Side-chain changes in an antibody against a cyanobacterial nucleotidyltransferase domain

The target, a nucleotidyltransferase domain-containing protein from Cyanophyceae: MKHLQRDSVLTILSQNKADLCDRYGLISLGIFGSVARDEAREDSDMDVIVKLSKPNLFALVHLREELINLLGCEVDIIHESKALRPFFRNIIERDSIWV

The starting antibody Fv: VH: QVQLKQSGPGLVQPSQSLSITCTVSGFSLSNAIMHWVRQSPGKGLEWLGVIDDKDNTDYNTPFTSRLSINKDNSKSQVFFKMNSLQSNDTAIYYCARTKGKTPTIFHYWGQGTLVTVSA VL: DILLTQSPVILSVSPGERVSFSCRASQSIELYLHWYQQRTNGSPRLLIKYFNRLLDGIPSRFSGSGSGTDFTLSINSVESEDIADYYCQQNYYSDTTFGAGTKLELK

The site mixes exposed hydrophobic side chains with charges. The heavy chain covers target Phe87, Phe88 and Ile91, between Arg85 and Arg94. The light chain spans the helix carrying Leu57, Leu60 and Arg64, and the strand around Asp76. Numbering runs sequentially along each chain, and residues without a heavy-chain or light-chain label are the target's. All structures and binding outcomes here are computed rather than measured.

Trial 1 changes light-chain Leu31 to Asp, and the design is predicted to bind worse. The leucine rests against Leu60. Aspartate touches Leu57 and forms a salt bridge with Arg64, but this apparently does not repay putting a charge on a hydrophobic patch. The starting design remains the current lead.

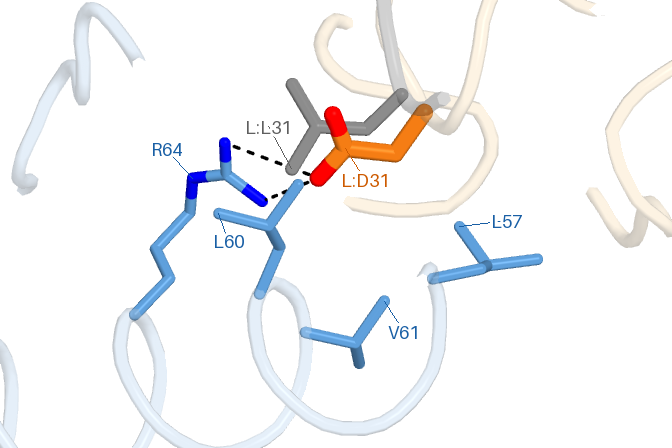
Light-chain Leu31 (old, gray) to Asp (new, orange), with target Leu57, Leu60, Val61 and Arg64 in blue. Dashes in these pictures mark polar contacts in a single prediction; some don't hold up in repeat predictions, and the text doesn't count them.

Trial 2 combines heavy-chain Asp53 to Ser with light-chain Glu30 to Tyr, and predicted binding is about the same. Serine gives up a salt bridge to Arg94. Tyrosine loses the hydrogen bond to His79 but extends from Leu60 to Pro55 and Asn56, so losses and gains may cancel. Neither is kept.

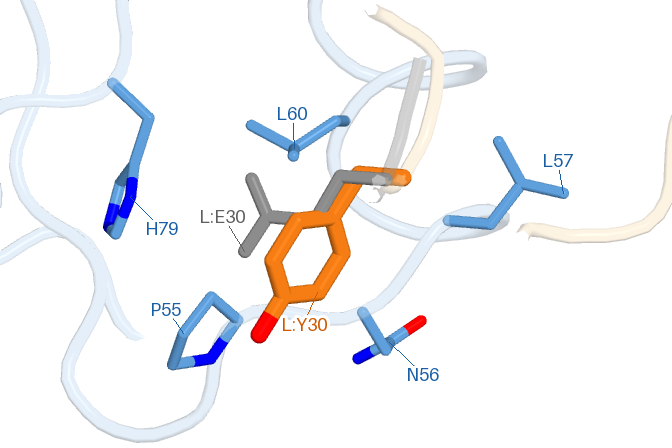
Light-chain Glu30 to Tyr, with target Pro55, Asn56, Leu60 and His79.

Trial 3 makes heavy-chain Asp53 to Tyr and light-chain Leu31 to Pro, giving a far poorer predicted binder. Tyrosine replaces the Arg94 salt bridge with hydrogen bonds to Arg94 and Asp95. Proline leaves Leu60 and only grazes Leu57, while neighboring light-chain Glu30 loses its hold. Proline may distort this loop, though either substitution could be responsible.

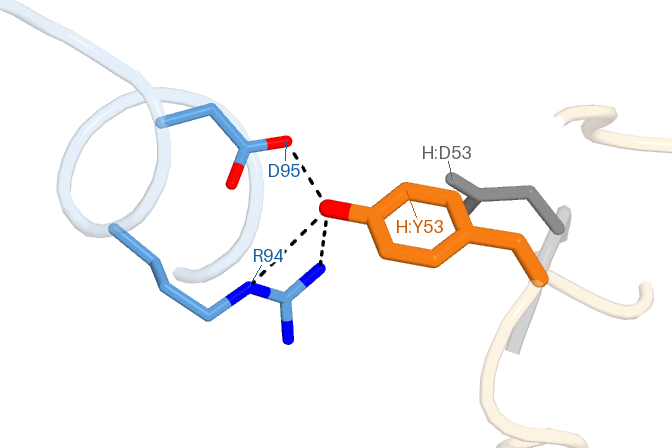
Heavy-chain Asp53 to Tyr, with target Arg94 and Asp95.

Trial 4, heavy-chain Asp53 to Pro with light-chain Tyr93 to Asp, leaves predicted binding essentially unchanged. Proline makes no lasting contact, while the new aspartate touches Ala83 as tyrosine does. The Arg94 salt bridge seems dispensable here. The current lead stands.

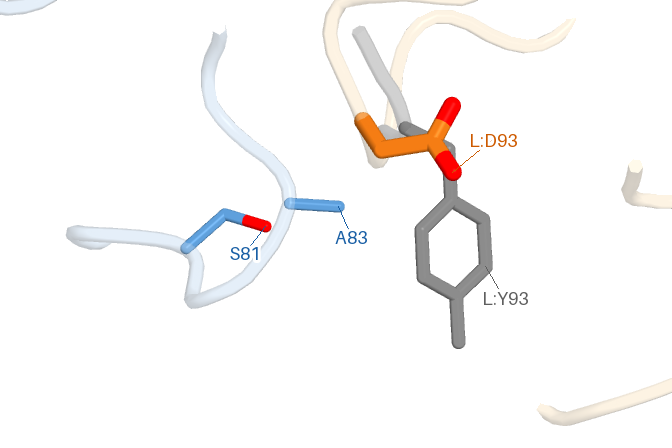
Light-chain Tyr93 to Asp, with target Ser81 and Ala83.

Trial 5 changes heavy-chain Ala32 to Tyr and heavy-chain Lys101 to Asp, and the result is predicted to bind better. Neither alanine nor tyrosine holds a steady contact. The lysine pairs with Asp95 but sits near the like charge of Arg94. Aspartate, though close to Asp95, pairs with Arg37 and lies against Phe32 and Gly33. That new anchorage is a plausible cause, but tyrosine could act indirectly. Both enter the current lead.

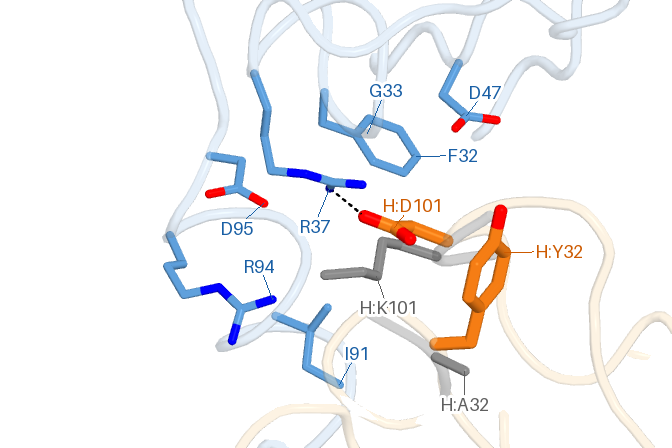
Heavy-chain Lys101 to Asp and Ala32 to Tyr, with target Phe32, Gly33, Arg37, Arg94 and Asp95.

In trial 6, light-chain Leu31 to Ile makes no real difference to predicted binding and is not kept. Isoleucine stays on Leu60 and trades Val61 for Leu57. Given the aspartate and proline results, this patch seems to prefer a sizeable aliphatic side chain, however it branches.

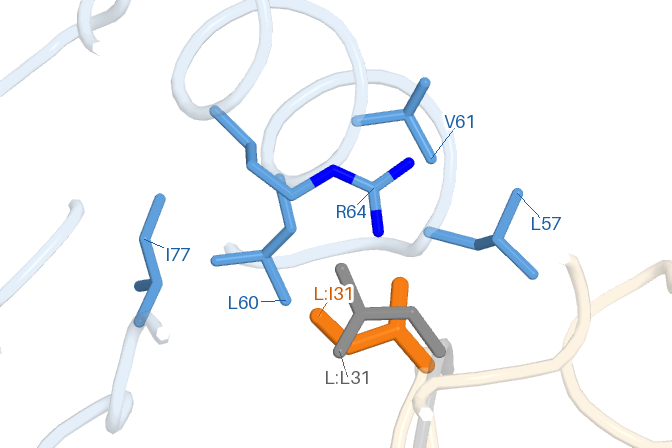
Light-chain Leu31 to Ile, with target Leu57, Leu60, Val61 and Arg64.

Trial 7 changes heavy-chain Thr102 to Ile, and the design is about as likely to bind, by the model. Both residues touch Ile78. Isoleucine sacrifices a hydrogen bond to Asp47 for contact with Phe32 and Asp76, apparently an even exchange. Threonine stays.

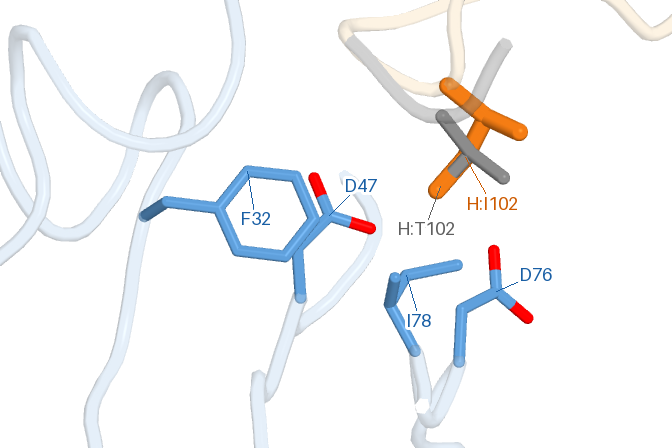
Heavy-chain Thr102 to Ile, with target Phe32, Asp47, Asp76 and Ile78.

Trial 8, heavy-chain Pro103 to Ser, yields a better predicted binder. Proline lies against Phe88 and Ile92, whereas serine merely brushes Asp76. Elsewhere, some packing on Phe88 and Ile91 is lost, but heavy-chain Arg97 and Lys99 gain salt bridges to Asp43, and heavy-chain Asp53 gains one to Arg37. Removing the rigid ring probably lets this loop, CDR-H3, settle differently. This becomes the current lead.

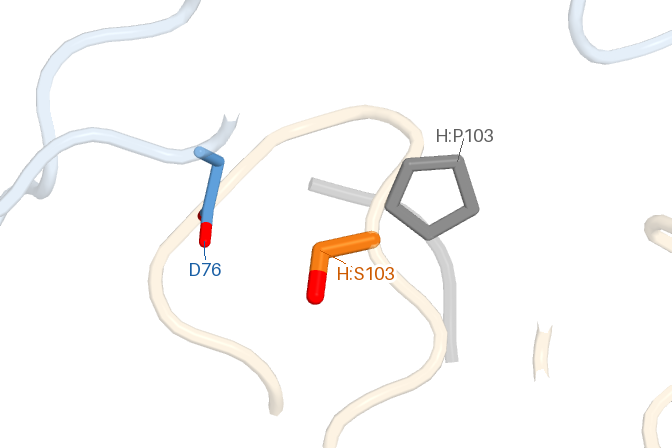
Heavy-chain Pro103 to Ser near target Asp76, with the old binder overlaid on the new pose.

Trial 9 pairs heavy-chain Asp52 to Met with heavy-chain Gly100 to Arg and is predicted to bind worse. Methionine keeps Phe87 and adds Ile91. Glycine lies close to Asp45, Asp47 and Asp76, but arginine only skims Ser44, and the bridges to Asp43 and Arg37 gained with the serine vanish. The larger residue may displace the loop, although the pair cannot be separated.

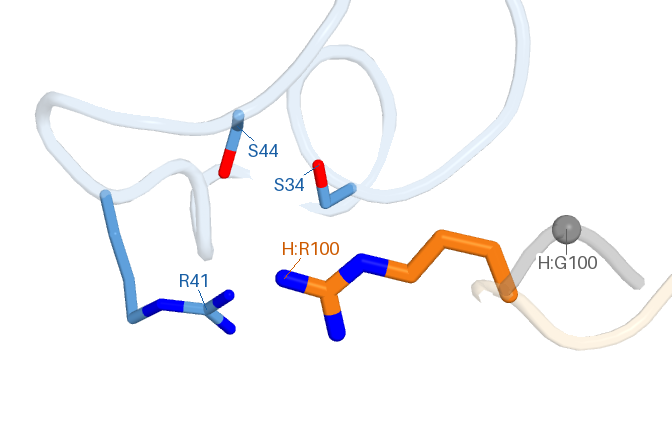
Heavy-chain Gly100 to Arg near target Ser34, Arg41 and Ser44, with the old binder overlaid on the new pose.

With heavy-chain Lys54 to Glu and light-chain Tyr50 to Lys, trial 10 is far less likely to bind, by the model. Glutamate turns a repulsion with Arg94 into a salt bridge. The tyrosine, however, leans on Arg64 and hydrogen-bonds to Asp76 and the Ile77 backbone, and lysine substitutes only backbone-mediated bonds to Arg64 and Val75. Losing the ring is the likelier cause.

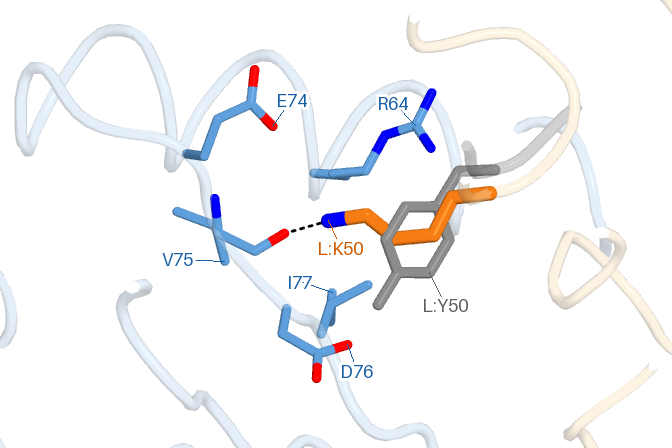
Light-chain Tyr50 to Lys, with target Arg64, Val75, Asp76 and Ile77.

Trial 11 makes heavy-chain Asp52 to Phe and light-chain Ser94 to Val, producing a poorer predicted binder. Phenylalanine spreads from Phe87 to Phe88 and Ile91, while heavy-chain Val50 loses Phe87. The new valine adds packing but lacks serine's hydrogen bond to the Arg85 backbone. That lost bond or crowding could outweigh the extra hydrophobic contact.

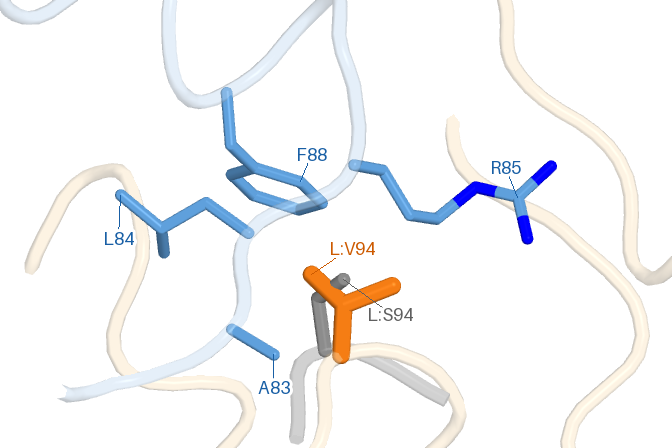
Light-chain Ser94 to Val, with target Ala83, Leu84, Arg85 and Phe88.

Trial 12 changes heavy-chain Gly100 to Leu, and the design is predicted to bind worse. Leucine meets Arg37 instead of lying by the target's aspartates, and heavy-chain Lys99 loses Asp43 and its backbone bond to Asp45. As with arginine, the loop appears to need glycine's small size or flexibility.

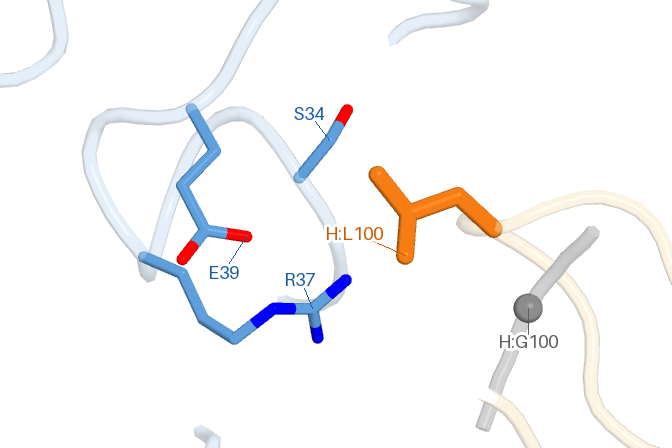
Heavy-chain Gly100 to Leu near target Ser34, Arg37 and Glu39, with the old binder overlaid on the new pose.

Trial 13, heavy-chain Lys99 to Phe with light-chain Asp95 to Asn, gives a poorer predicted binder. Phenylalanine still touches Asp45 but loses the backbone bond to it and the salt bridge to Asp43. Asparagine reduces a salt bridge with Arg85 to a hydrogen bond. Each removes a complementary charge, and either could account for the decline.

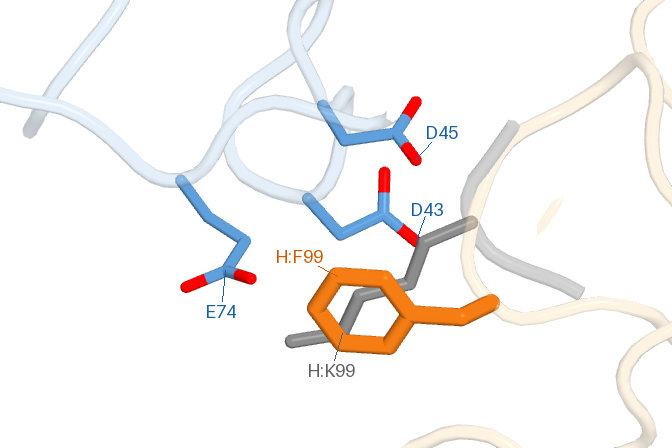
Heavy-chain Lys99 to Phe, with target Asp43, Asp45 and Glu74.

In trial 14, heavy-chain Tyr59 to Phe leaves predicted binding about where it is. This position bonds to Arg85 through its backbone, which survives loss of the hydroxyl. The current lead keeps tyrosine.

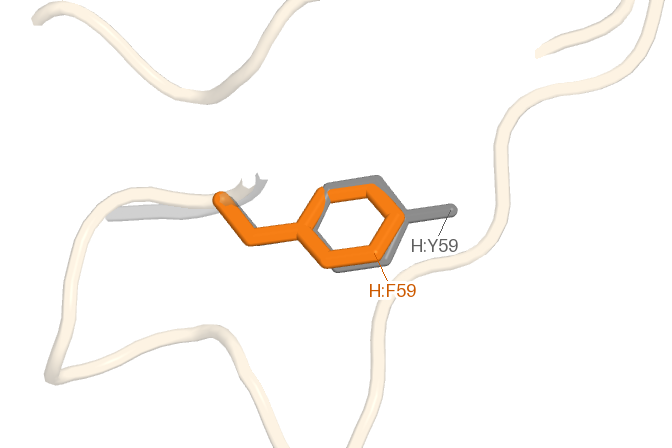
Heavy-chain Tyr59 to Phe, with no target residue close enough to draw.

Trial 15 combines heavy-chain Asn56 to Phe with heavy-chain Asp58 to Ile and is predicted to bind much worse. Phenylalanine firms up a marginal contact with Phe87. Isoleucine still touches Arg85 and Phe87 but cannot make aspartate's salt bridge, and heavy-chain Trp47 also loses Arg85. The missing charge is the natural suspect, though it is not isolated.

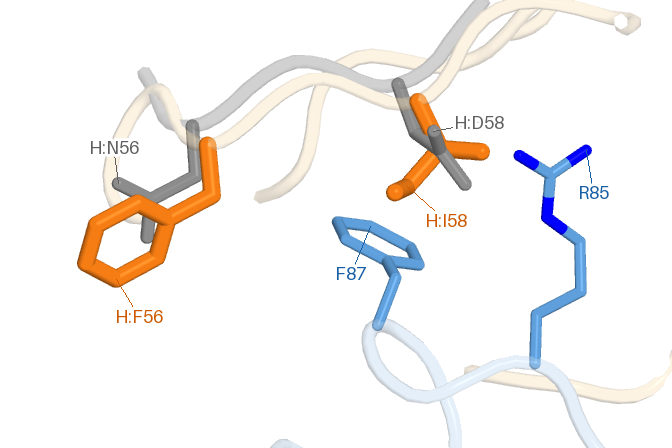
Heavy-chain Asp58 to Ile and Asn56 to Phe, with target Arg85 and Phe87.

Trial 16 changes light-chain Tyr50 to Arg, making a far poorer predicted binder. Arginine gains a salt bridge to Asp76, but loses the bond to Ile77 and puts positive charge beside Arg64. Together with the lysine result, this suggests that a neutral ring fits between these opposite charges better than a cation.

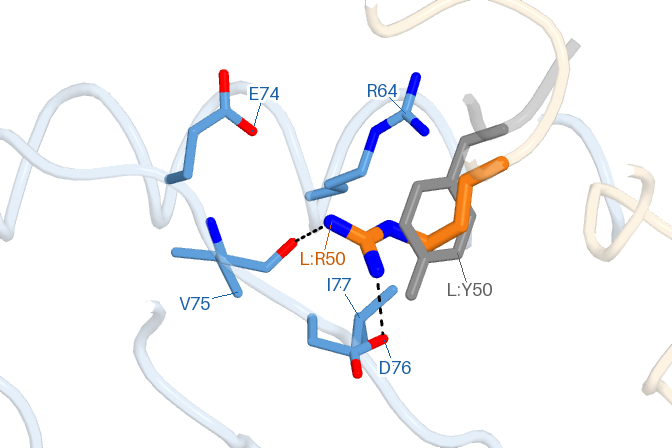
Light-chain Tyr50 to Arg, with target Arg64, Val75, Asp76 and Ile77.

Trial 17, heavy-chain Asp58 to Arg, is much less likely to bind, by the model. Contact with Phe87 survives, but this position loses Arg85, as do heavy-chain Trp47 and Tyr59. Since isoleucine also fares badly, the negative charge probably holds Arg85 among these neighbors.

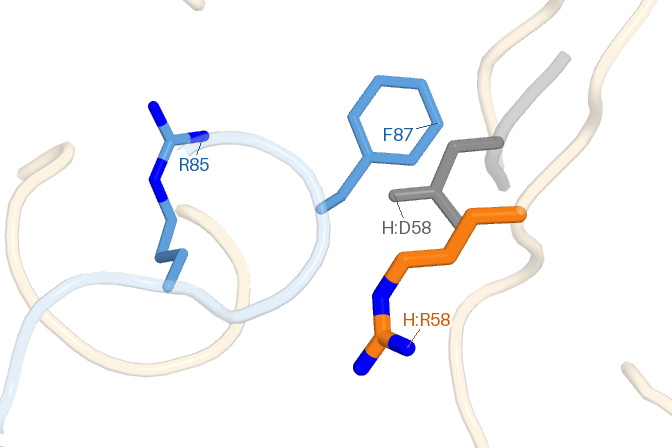
Heavy-chain Asp58 to Arg, with target Arg85 and Phe87.

Trial 18 changes heavy-chain Asn31 to Ser and heavy-chain Thr104 to Gln, and the design is predicted to bind better. Serine drops a faint contact with Arg41, and glutamine sits on Phe88 as threonine does. Light-chain Tyr92 gains hydrogen bonds to the backbone at Ser81 and Ala83, but the contacts do not show which substitution helps. Both are kept.

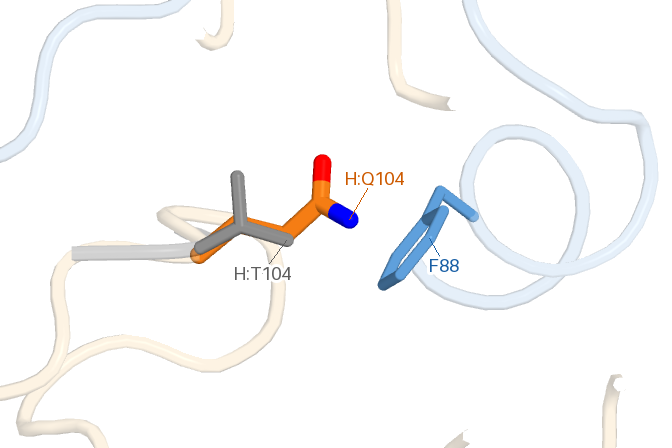
Heavy-chain Thr104 to Gln, with target Phe88.

The design from trial 18 is the best overall and is predicted to bind far better than the start. It carries heavy-chain Asn31 to Ser, Ala32 to Tyr, Lys101 to Asp, Pro103 to Ser and Thr104 to Gln, with the light chain unchanged.

Its sequence: VH: QVQLKQSGPGLVQPSQSLSITCTVSGFSLSSYIMHWVRQSPGKGLEWLGVIDDKDNTDYNTPFTSRLSINKDNSKSQVFFKMNSLQSNDTAIYYCARTKGDTSQIFHYWGQGTLVTVSA VL: DILLTQSPVILSVSPGERVSFSCRASQSIELYLHWYQQRTNGSPRLLIKYFNRLLDGIPSRFSGSGSGTDFTLSINSVESEDIADYYCQQNYYSDTTFGAGTKLELK

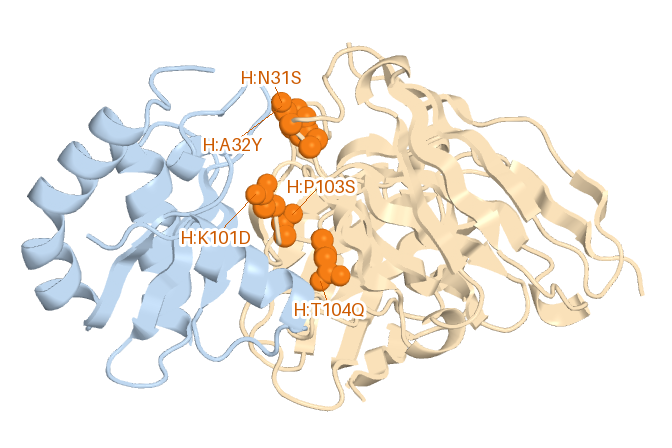
The final complex, with the target pale blue, the binder pale orange and side chains that differ from the start as orange spheres.

Against this target, the predictions favor matched charges around the hydrophobic patches. Arg85 wants acidic partners, most clearly heavy-chain Asp58, supported by light-chain Asp95. Arg37 pairs with heavy-chain Asp53 and Asp101, and Asp43 with heavy-chain Arg97 and Lys99. The loop making most of those pairs does best with heavy-chain Gly100 and Ser103, while heavy-chain Thr102 and Gln104 cover Phe88. The predictions also favor light-chain Tyr50 between Arg64 and Asp76, leucine or isoleucine at light-chain position 31 against Leu60, and hydrogen bonds from light-chain Tyr92 and Ser94 to the backbone from Ser81 to Arg85.

They argue against bulk at heavy-chain position 100, removing the acid at heavy-chain position 58, a cation at light-chain position 50 and an acid at light-chain position 31. Larger hydrophobic residues near Phe87 bring no predicted gain in the combinations tried, and a new salt bridge is no guarantee of one when it displaces a side chain that already fits.